Interviewer: How does the starting design, an antibody Fv, sit on interleukin-3 from the gibbon Hylobates lar?

Target: APMTQTTSLKTSWVNCSNMIDEIITHLKQPPLPLLDFNNLNGEDQDILMENNLRRPNLEAFNKAVKSLQNASAIESILKNLPPCLPMATAAPTRHPIRIKDGDWNEFRRKLKFYLKTLENEQAQQMTLSLEIS

Starting design: VH: EVQLVQSGAEVKKPGSSVKVSCKASGYTFTSYDVSWVRQAPGQGLEWMGEIENADGDIYYAQKFQGRVTITADESTSTAYMELSSLRSEDTAVYYCARQRRAFSSEYYWGQGTLVTVSS VL: NFMLTQPHSVSESPGKTVTISCTRSSGSIGNFFWQWYQQRPGSAPTTVIYRFSQRPSGVPDRFSGSIDSSSNSASLTISGLKTEDEADYYCQSGDIPKHYHVFGGGTKLTVL

Folding the sequences together gives this model.
Amino acid sequence: APMTQTTSLKTSWVNCSNMIDEIITHLKQPPLPLLDFNNLNGEDQDILMENNLRRPNLEAFNKAVKSLQNASAIESILKNLPPCLPMATAAPTRHPIRIKDGDWNEFRRKLKFYLKTLENEQAQQMTLSLEIS
Amino acid sequence: EVQLVQSGAEVKKPGSSVKVSCKASGYTFTSYDVSWVRQAPGQGLEWMGEIENADGDIYYAQKFQGRVTITADESTSTAYMELSSLRSEDTAVYYCARQRRAFSSEYYWGQGTLVTVSS
Amino acid sequence: NFMLTQPHSVSESPGKTVTISCTRSSGSIGNFFWQWYQQRPGSAPTTVIYRFSQRPSGVPDRFSGSIDSSSNSASLTISGLKTEDEADYYCQSGDIPKHYHVFGGGTKLTVL
């Protein structure tokens, strides 16, 4: 029913948004060079945004977080993130994101971009679903 | 309930600097970003930059890169914008506005701070 | 880098409907959130539409927002125009992953 579907989407989106918020608060670090977020090359941005790579990319973050100190909170929350990911529509045609072991700045920069774009996609899908309904 | 209260109007001479404050209340400061927007007399709105309060990352519009400094003080829930090397063209009302990281929530605007640059 | 283009002014009679357009110069319009702001003379802007079509609490349902992918534009529609709707209206869009935030040039709405 439209009422049940809309309520389920809204509840799922709120839960996903809260998890993303919590991860991002754990990414706080000493000041980084300006425009650090904008230093991702275009290929990495495309990989991080690609719906068919959302699950492989999450696995890459799950592997990378194990090599970081003081990241257990992030690791714990990442394990609960899969229900927030869009369904893949095809097999991926590119490799998942690469993250150098132990490189906190690279991990932080790529994960933040991944999460922010995921949150925007989910919010956009929620808004469009409510309009169609 | 959500309030953004800005510092008072300022009159400045060319070549000097101005620092505008924006004190937030009614929400968790670190959960939202603060943007700075200015409006010259009779003109439209111009985005200057933002600070992401959750992690401290700062972004500037290209036009203001090198002249604007945006900061925040978590302990006082206050964001700041400093504009240096002032010119008469910098005469404007300067607004702070709160938004979620990804435009997922509406802007809440401060009352504005008039900065007048004249000799 | 992109621009948002709005008509300079629009006018319409009380009780009628007006639509204010906002055209994005590059990048697909559906990939970004859109916001609309109302600014009365001497006042700070206030939000009337966010996330394409959502109204903040207190904004009447006669304010609506939409997008049109074929013209790469967003629209603010105000039905049942009232004299209190006379204001400047700004659209905003951004490249959120790259943190470019752009306002349209503004549209002066006159209610005759």

Designer: Every structure and effect on binding here is computed, not measured. Numbering runs sequentially along each chain. Heavy-chain E52, D55 and D57 in CDR-H2 pair with a basic patch formed by target R108, K112 and K116, while heavy-chain R100 and R101 in CDR-H3 pair with target D21. The light-chain loops lie along the target from F113 to E131.

Interviewer: What do heavy-chain A54L and A102H do?

Designer: This variant is predicted to bind more tightly and becomes the reference, the design that later substitutions build on. Both alanines only graze the target. Leucine in CDR-H2 now rests against target D21 and I24, and histidine in CDR-H3 hydrogen-bonds to target N120. The larger side chains probably fill spare room, though their contributions cannot be separated.

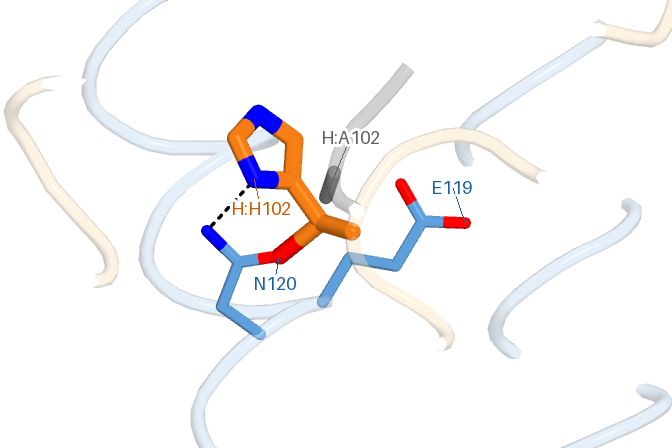
Heavy-chain A102H beside target E119 and N120, with the old side chain gray, the new one orange and target residues blue. These views use one predicted model apiece and draw its polar contacts as dashes; the text counts only contacts that most of the models share.

Interviewer: And heavy-chain N53W with light-chain N31V, F32H and R51H?

Designer: That combination underperforms badly in silico. The original residues lightly touch target K28, N120, Q124 and T127. No reliable placement emerges for the variant, so contacts cannot identify the cause.

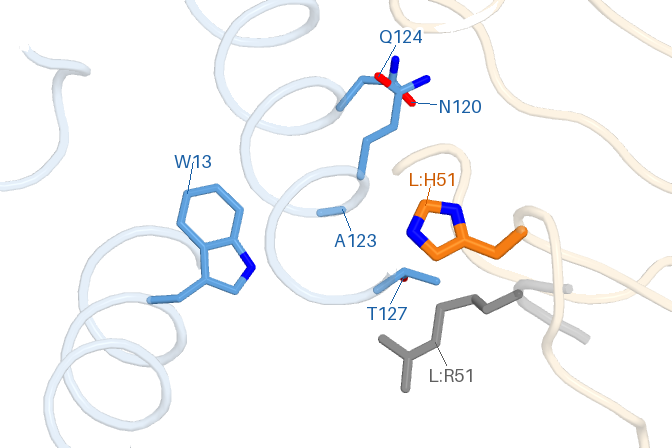
Light-chain R51H with target W13, N120, A123, Q124 and T127.

Interviewer: What about heavy-chain D33G and E106F with light-chain N31K and F32Y?

Designer: They are predicted to weaken binding. Neither heavy-chain position holds a steady target contact, before or after. In CDR-L1, residue 31 gains a backbone hydrogen bond to target Q124, while residue 32 loses a glancing touch on target N120. These small differences do not explain the decline.

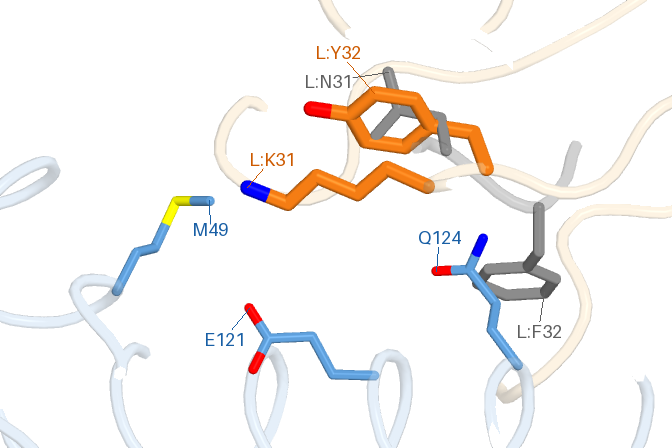
Light-chain N31K and F32Y near target M49, E121 and Q124, with the old binder overlaid on the new pose.

Interviewer: How about heavy-chain D33S and D55S with light-chain N31S and F32A?

Designer: This variant outperforms the reference in silico, and all four substitutions carry forward. Heavy-chain residue 55 trades a salt bridge with target K112 for a hydrogen bond to target K116. The pose shifts, and heavy-chain D57 and Y59 gain hydrogen bonds to target N38 and K116, respectively. The other three new residues make little or no contact. Smaller side chains may let the loops settle differently.

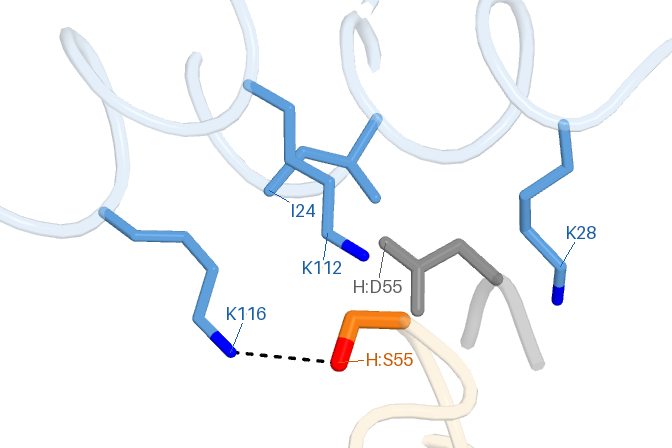
Heavy-chain D55S among target I24, K28, K112 and K116.

Interviewer: What happens with heavy-chain E52R, L54A, H102Y and E106F?

Designer: Binding is predicted to be far weaker, with no dependable pose. Heavy-chain E52 pairs with target K116 in the reference, so arginine plausibly turns attraction into repulsion. The variant also replaces the leucine and histidine that contact the target, so the blame may be shared.

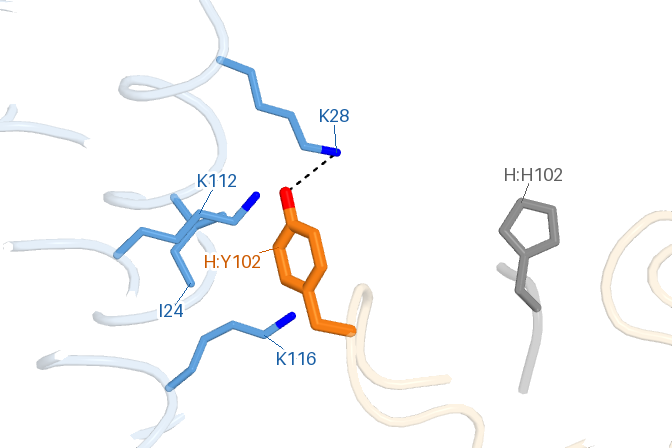
Heavy-chain H102Y with target I24, K28, K112 and K116, the old binder overlaid on the new pose.

Interviewer: And heavy-chain E52D alone?

Designer: It is predicted to bind much more weakly. The salt bridge to target K116 survives, but heavy-chain D57 and Y59 lose their bonds to that lysine, and positively charged heavy-chain R101 ends up near it. Aspartate is one carbon shorter, so keeping its own pairing may distort the surrounding network.

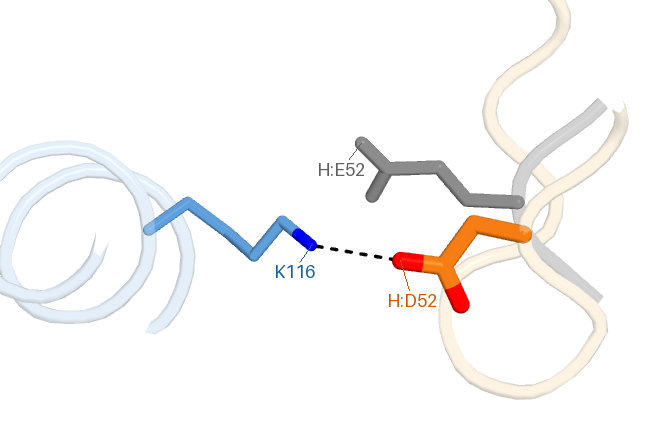
Heavy-chain E52D beside target K116.

Interviewer: What comes of heavy-chain Y32H with light-chain F33Y, W34V and F52Y?

Designer: The variant underperforms in silico. Both new tyrosines keep contact with target T127, but light-chain residue 33 loses target L130 and residue 52 loses target E131. Heavy-chain R100 also loses its salt bridge to target D21. Added hydroxyls may suit this surface poorly, although the other two substitutions could act indirectly.

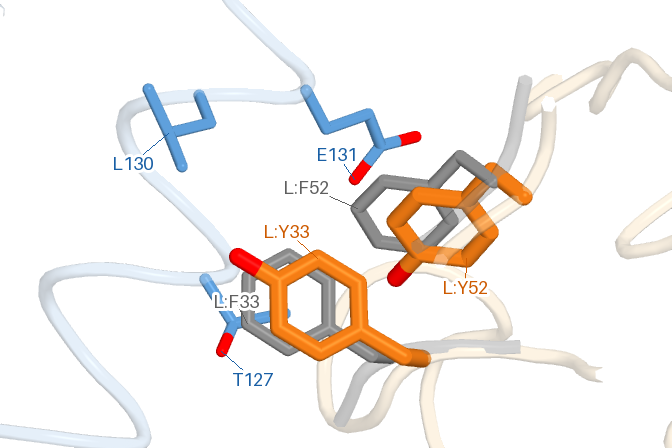
Light-chain F33Y and F52Y with target T127, L130 and E131.

Interviewer: How do heavy-chain E52D and R101G fare with light-chain G30R and P97R?

Designer: Predicted binding is about unchanged, so the reference stays. Glycine gives up salt bridges to target D21 and E119. In a shifted pose, light-chain R30 and R97 form new ones with target E121 and D46, respectively. Those gains may offset both that loss and the shorter aspartate.

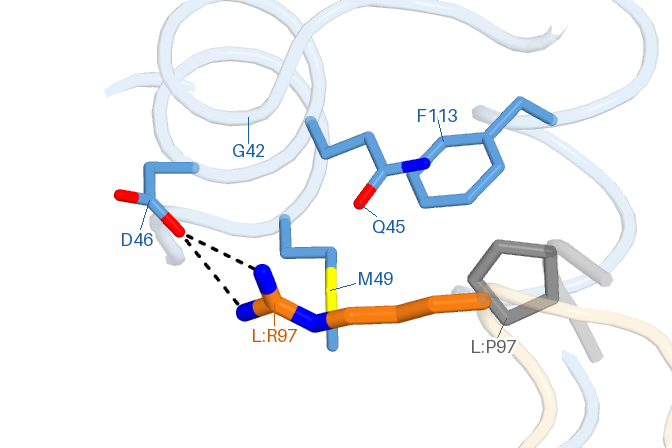
Light-chain P97R near target Q45, D46, M49 and F113, with the old binder superimposed on the new pose.

Interviewer: And light-chain G30W alone?

Designer: It is predicted to strengthen binding slightly, and the variant becomes the reference. Glycine in CDR-L1 only skims the target. Tryptophan lies against target L130 and E131, with a backbone hydrogen bond to target T127. Its broad ring probably buries more surface, while lost hydrogen bonds elsewhere, including heavy-chain H102 to target N120, may limit the gain.

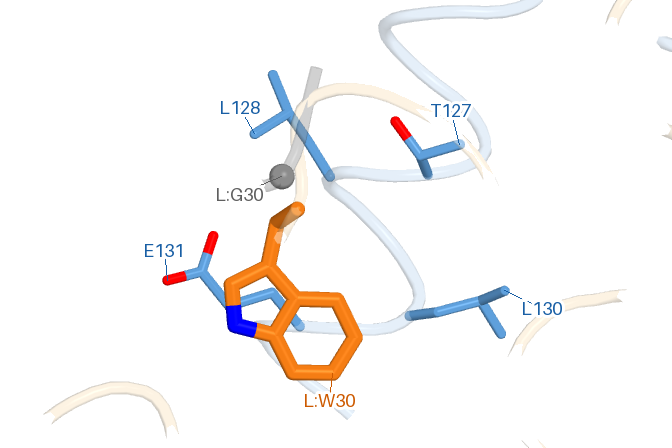
Light-chain G30W with target T127, L128, L130 and E131.

Interviewer: What about heavy-chain R100E and S104T with light-chain W30K and F52Y?

Designer: Together they are predicted to weaken binding greatly. Reversing the charge of heavy-chain R100 removes its salt bridge to target D21. As the pose shifts, both light-chain positions leave target T127 and L130, and heavy-chain D57 loses target N38 and K116. Losing several anchors together is the likely cost.

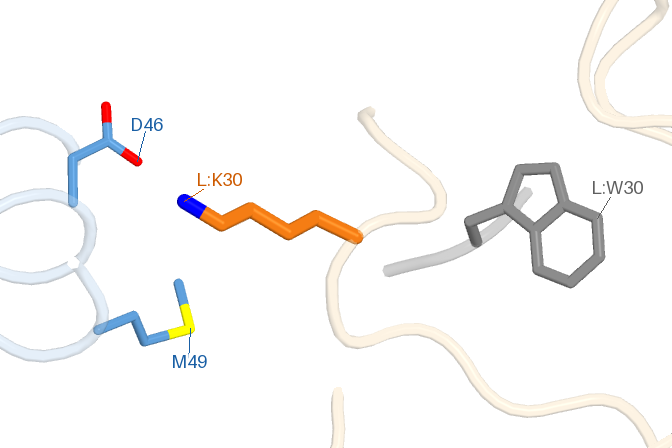
Light-chain W30K near target D46 and M49, with the old binder overlaid on the new pose.

Interviewer: And heavy-chain S55Y, D57Q and R101T with light-chain W30G?

Designer: This variant underperforms by a wide margin in silico. Neutral residues at heavy-chain 57 and 101 forfeit salt bridges to target K112, K116, D21 and E119, and the tryptophan's packing disappears. The antibody sits differently, with CDR-H2 against target Q29, P31, P33 and D36, apparently a poor exchange.

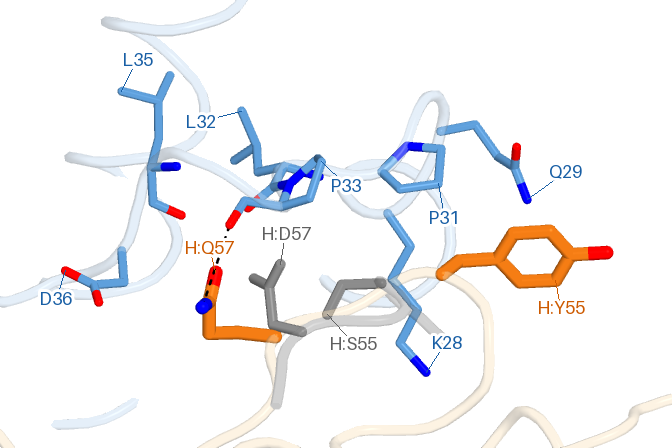
Heavy-chain D57Q and S55Y near target Q29, P31, P33 and D36, with the old binder superimposed on the new pose.

Interviewer: What does light-chain F52Y do by itself?

Designer: It is predicted to bind more weakly. Either ring in CDR-L2 rests on target T127 and L130, but light-chain F33 now loses target L130, amid other gains and losses. The hydroxyl may disturb how the rings share this surface, though the contacts leave that uncertain.

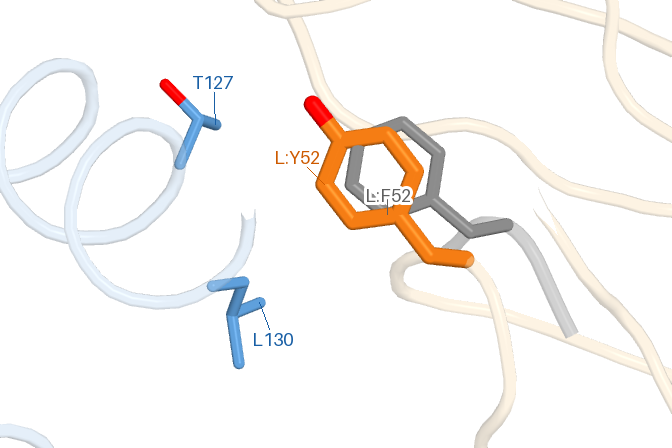
Light-chain F52Y beside target T127 and L130.

Interviewer: How about heavy-chain S31K, S55D and Y107D with light-chain W30R?

Designer: The variant roughly matches the reference in silico and is not kept. Heavy-chain D55 pairs with target K112 and K116, and the arginine pairs with target E131 but lacks tryptophan's contact with target L130. The pose shifts, and heavy-chain D57 and Y59 lose their earlier hydrogen bonds, so gains and losses may cancel.

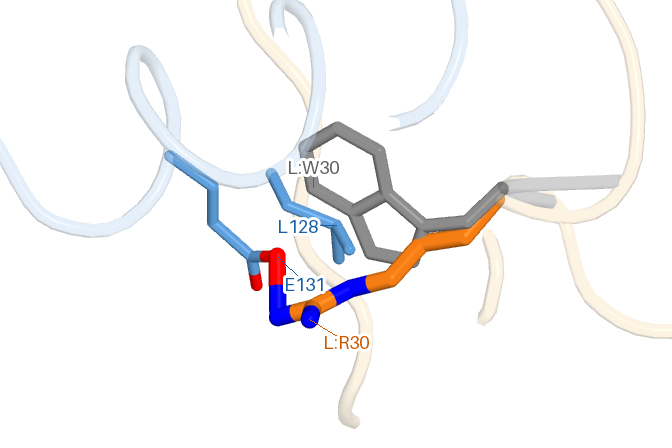
Light-chain W30R with target L128 and E131, the old binder overlaid on the new pose.

Interviewer: And light-chain F52Y together with P97R?

Designer: Predicted binding is about level, so the reference stays. In a different pose, light-chain residue 97 in CDR-L3 leaves target Q124, pairs with target D46 and lies against target Q45, M49 and F113. The tyrosine hydrogen-bonds to target Q124. Since F52Y alone underperforms, the arginine appears to compensate.

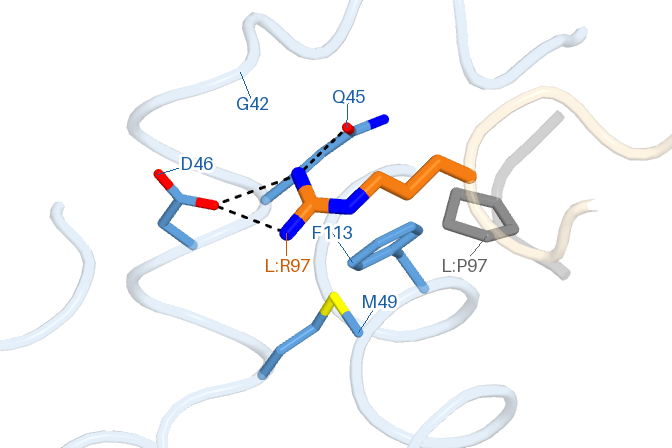
Light-chain P97R among target Q45, D46, M49 and F113, with the old binder superimposed on the new pose.

Interviewer: Which design comes out best overall?

Designer: It carries heavy-chain D33S, A54L, D55S and A102H with light-chain G30W, N31S and F32A. It is predicted to bind far more tightly than the start, with moderate confidence in the modelled interface.

Final design: VH: EVQLVQSGAEVKKPGSSVKVSCKASGYTFTSYSVSWVRQAPGQGLEWMGEIENLSGDIYYAQKFQGRVTITADESTSTAYMELSSLRSEDTAVYYCARQRRHFSSEYYWGQGTLVTVSS VL: NFMLTQPHSVSESPGKTVTISCTRSSGSIWSAFWQWYQQRPGSAPTTVIYRFSQRPSGVPDRFSGSIDSSSNSASLTISGLKTEDEADYYCQSGDIPKHYHVFGGGTKLTVL

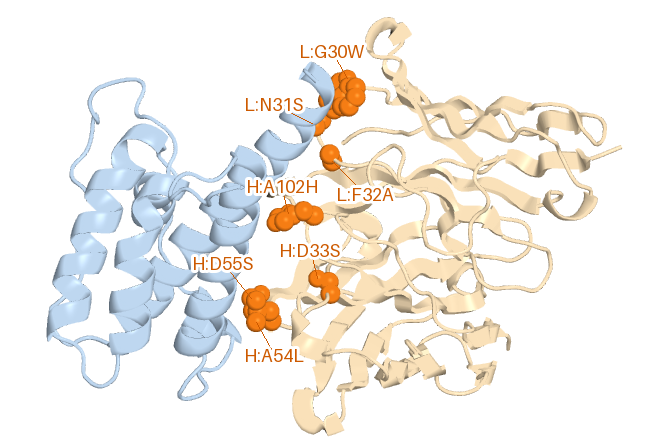
The whole final complex, with the target pale blue, the binder pale orange and side chains that differ from the start as orange spheres.

Interviewer: What does this target want from a binder?

Designer: The predictions favor matched charges on the heavy-chain side: glutamate at 52 and aspartate at 57 facing the target's K112 and K116 patch, supported by heavy-chain Y59, and arginines at 100 and 101 facing target D21, with the latter also reaching target E119. Heavy-chain L54 and H102 are favored as a pair over alanines. On the light-chain side, they favor aromatic packing by W30, F33 and F52 around target T127 and L130.

They disfavor shortening heavy-chain E52 or adding a hydroxyl to light-chain F52 in isolation. Combinations that reverse or remove the anchoring charges mostly fare far worse, and extra salt bridges bring no assured gain when existing contacts are given up for them.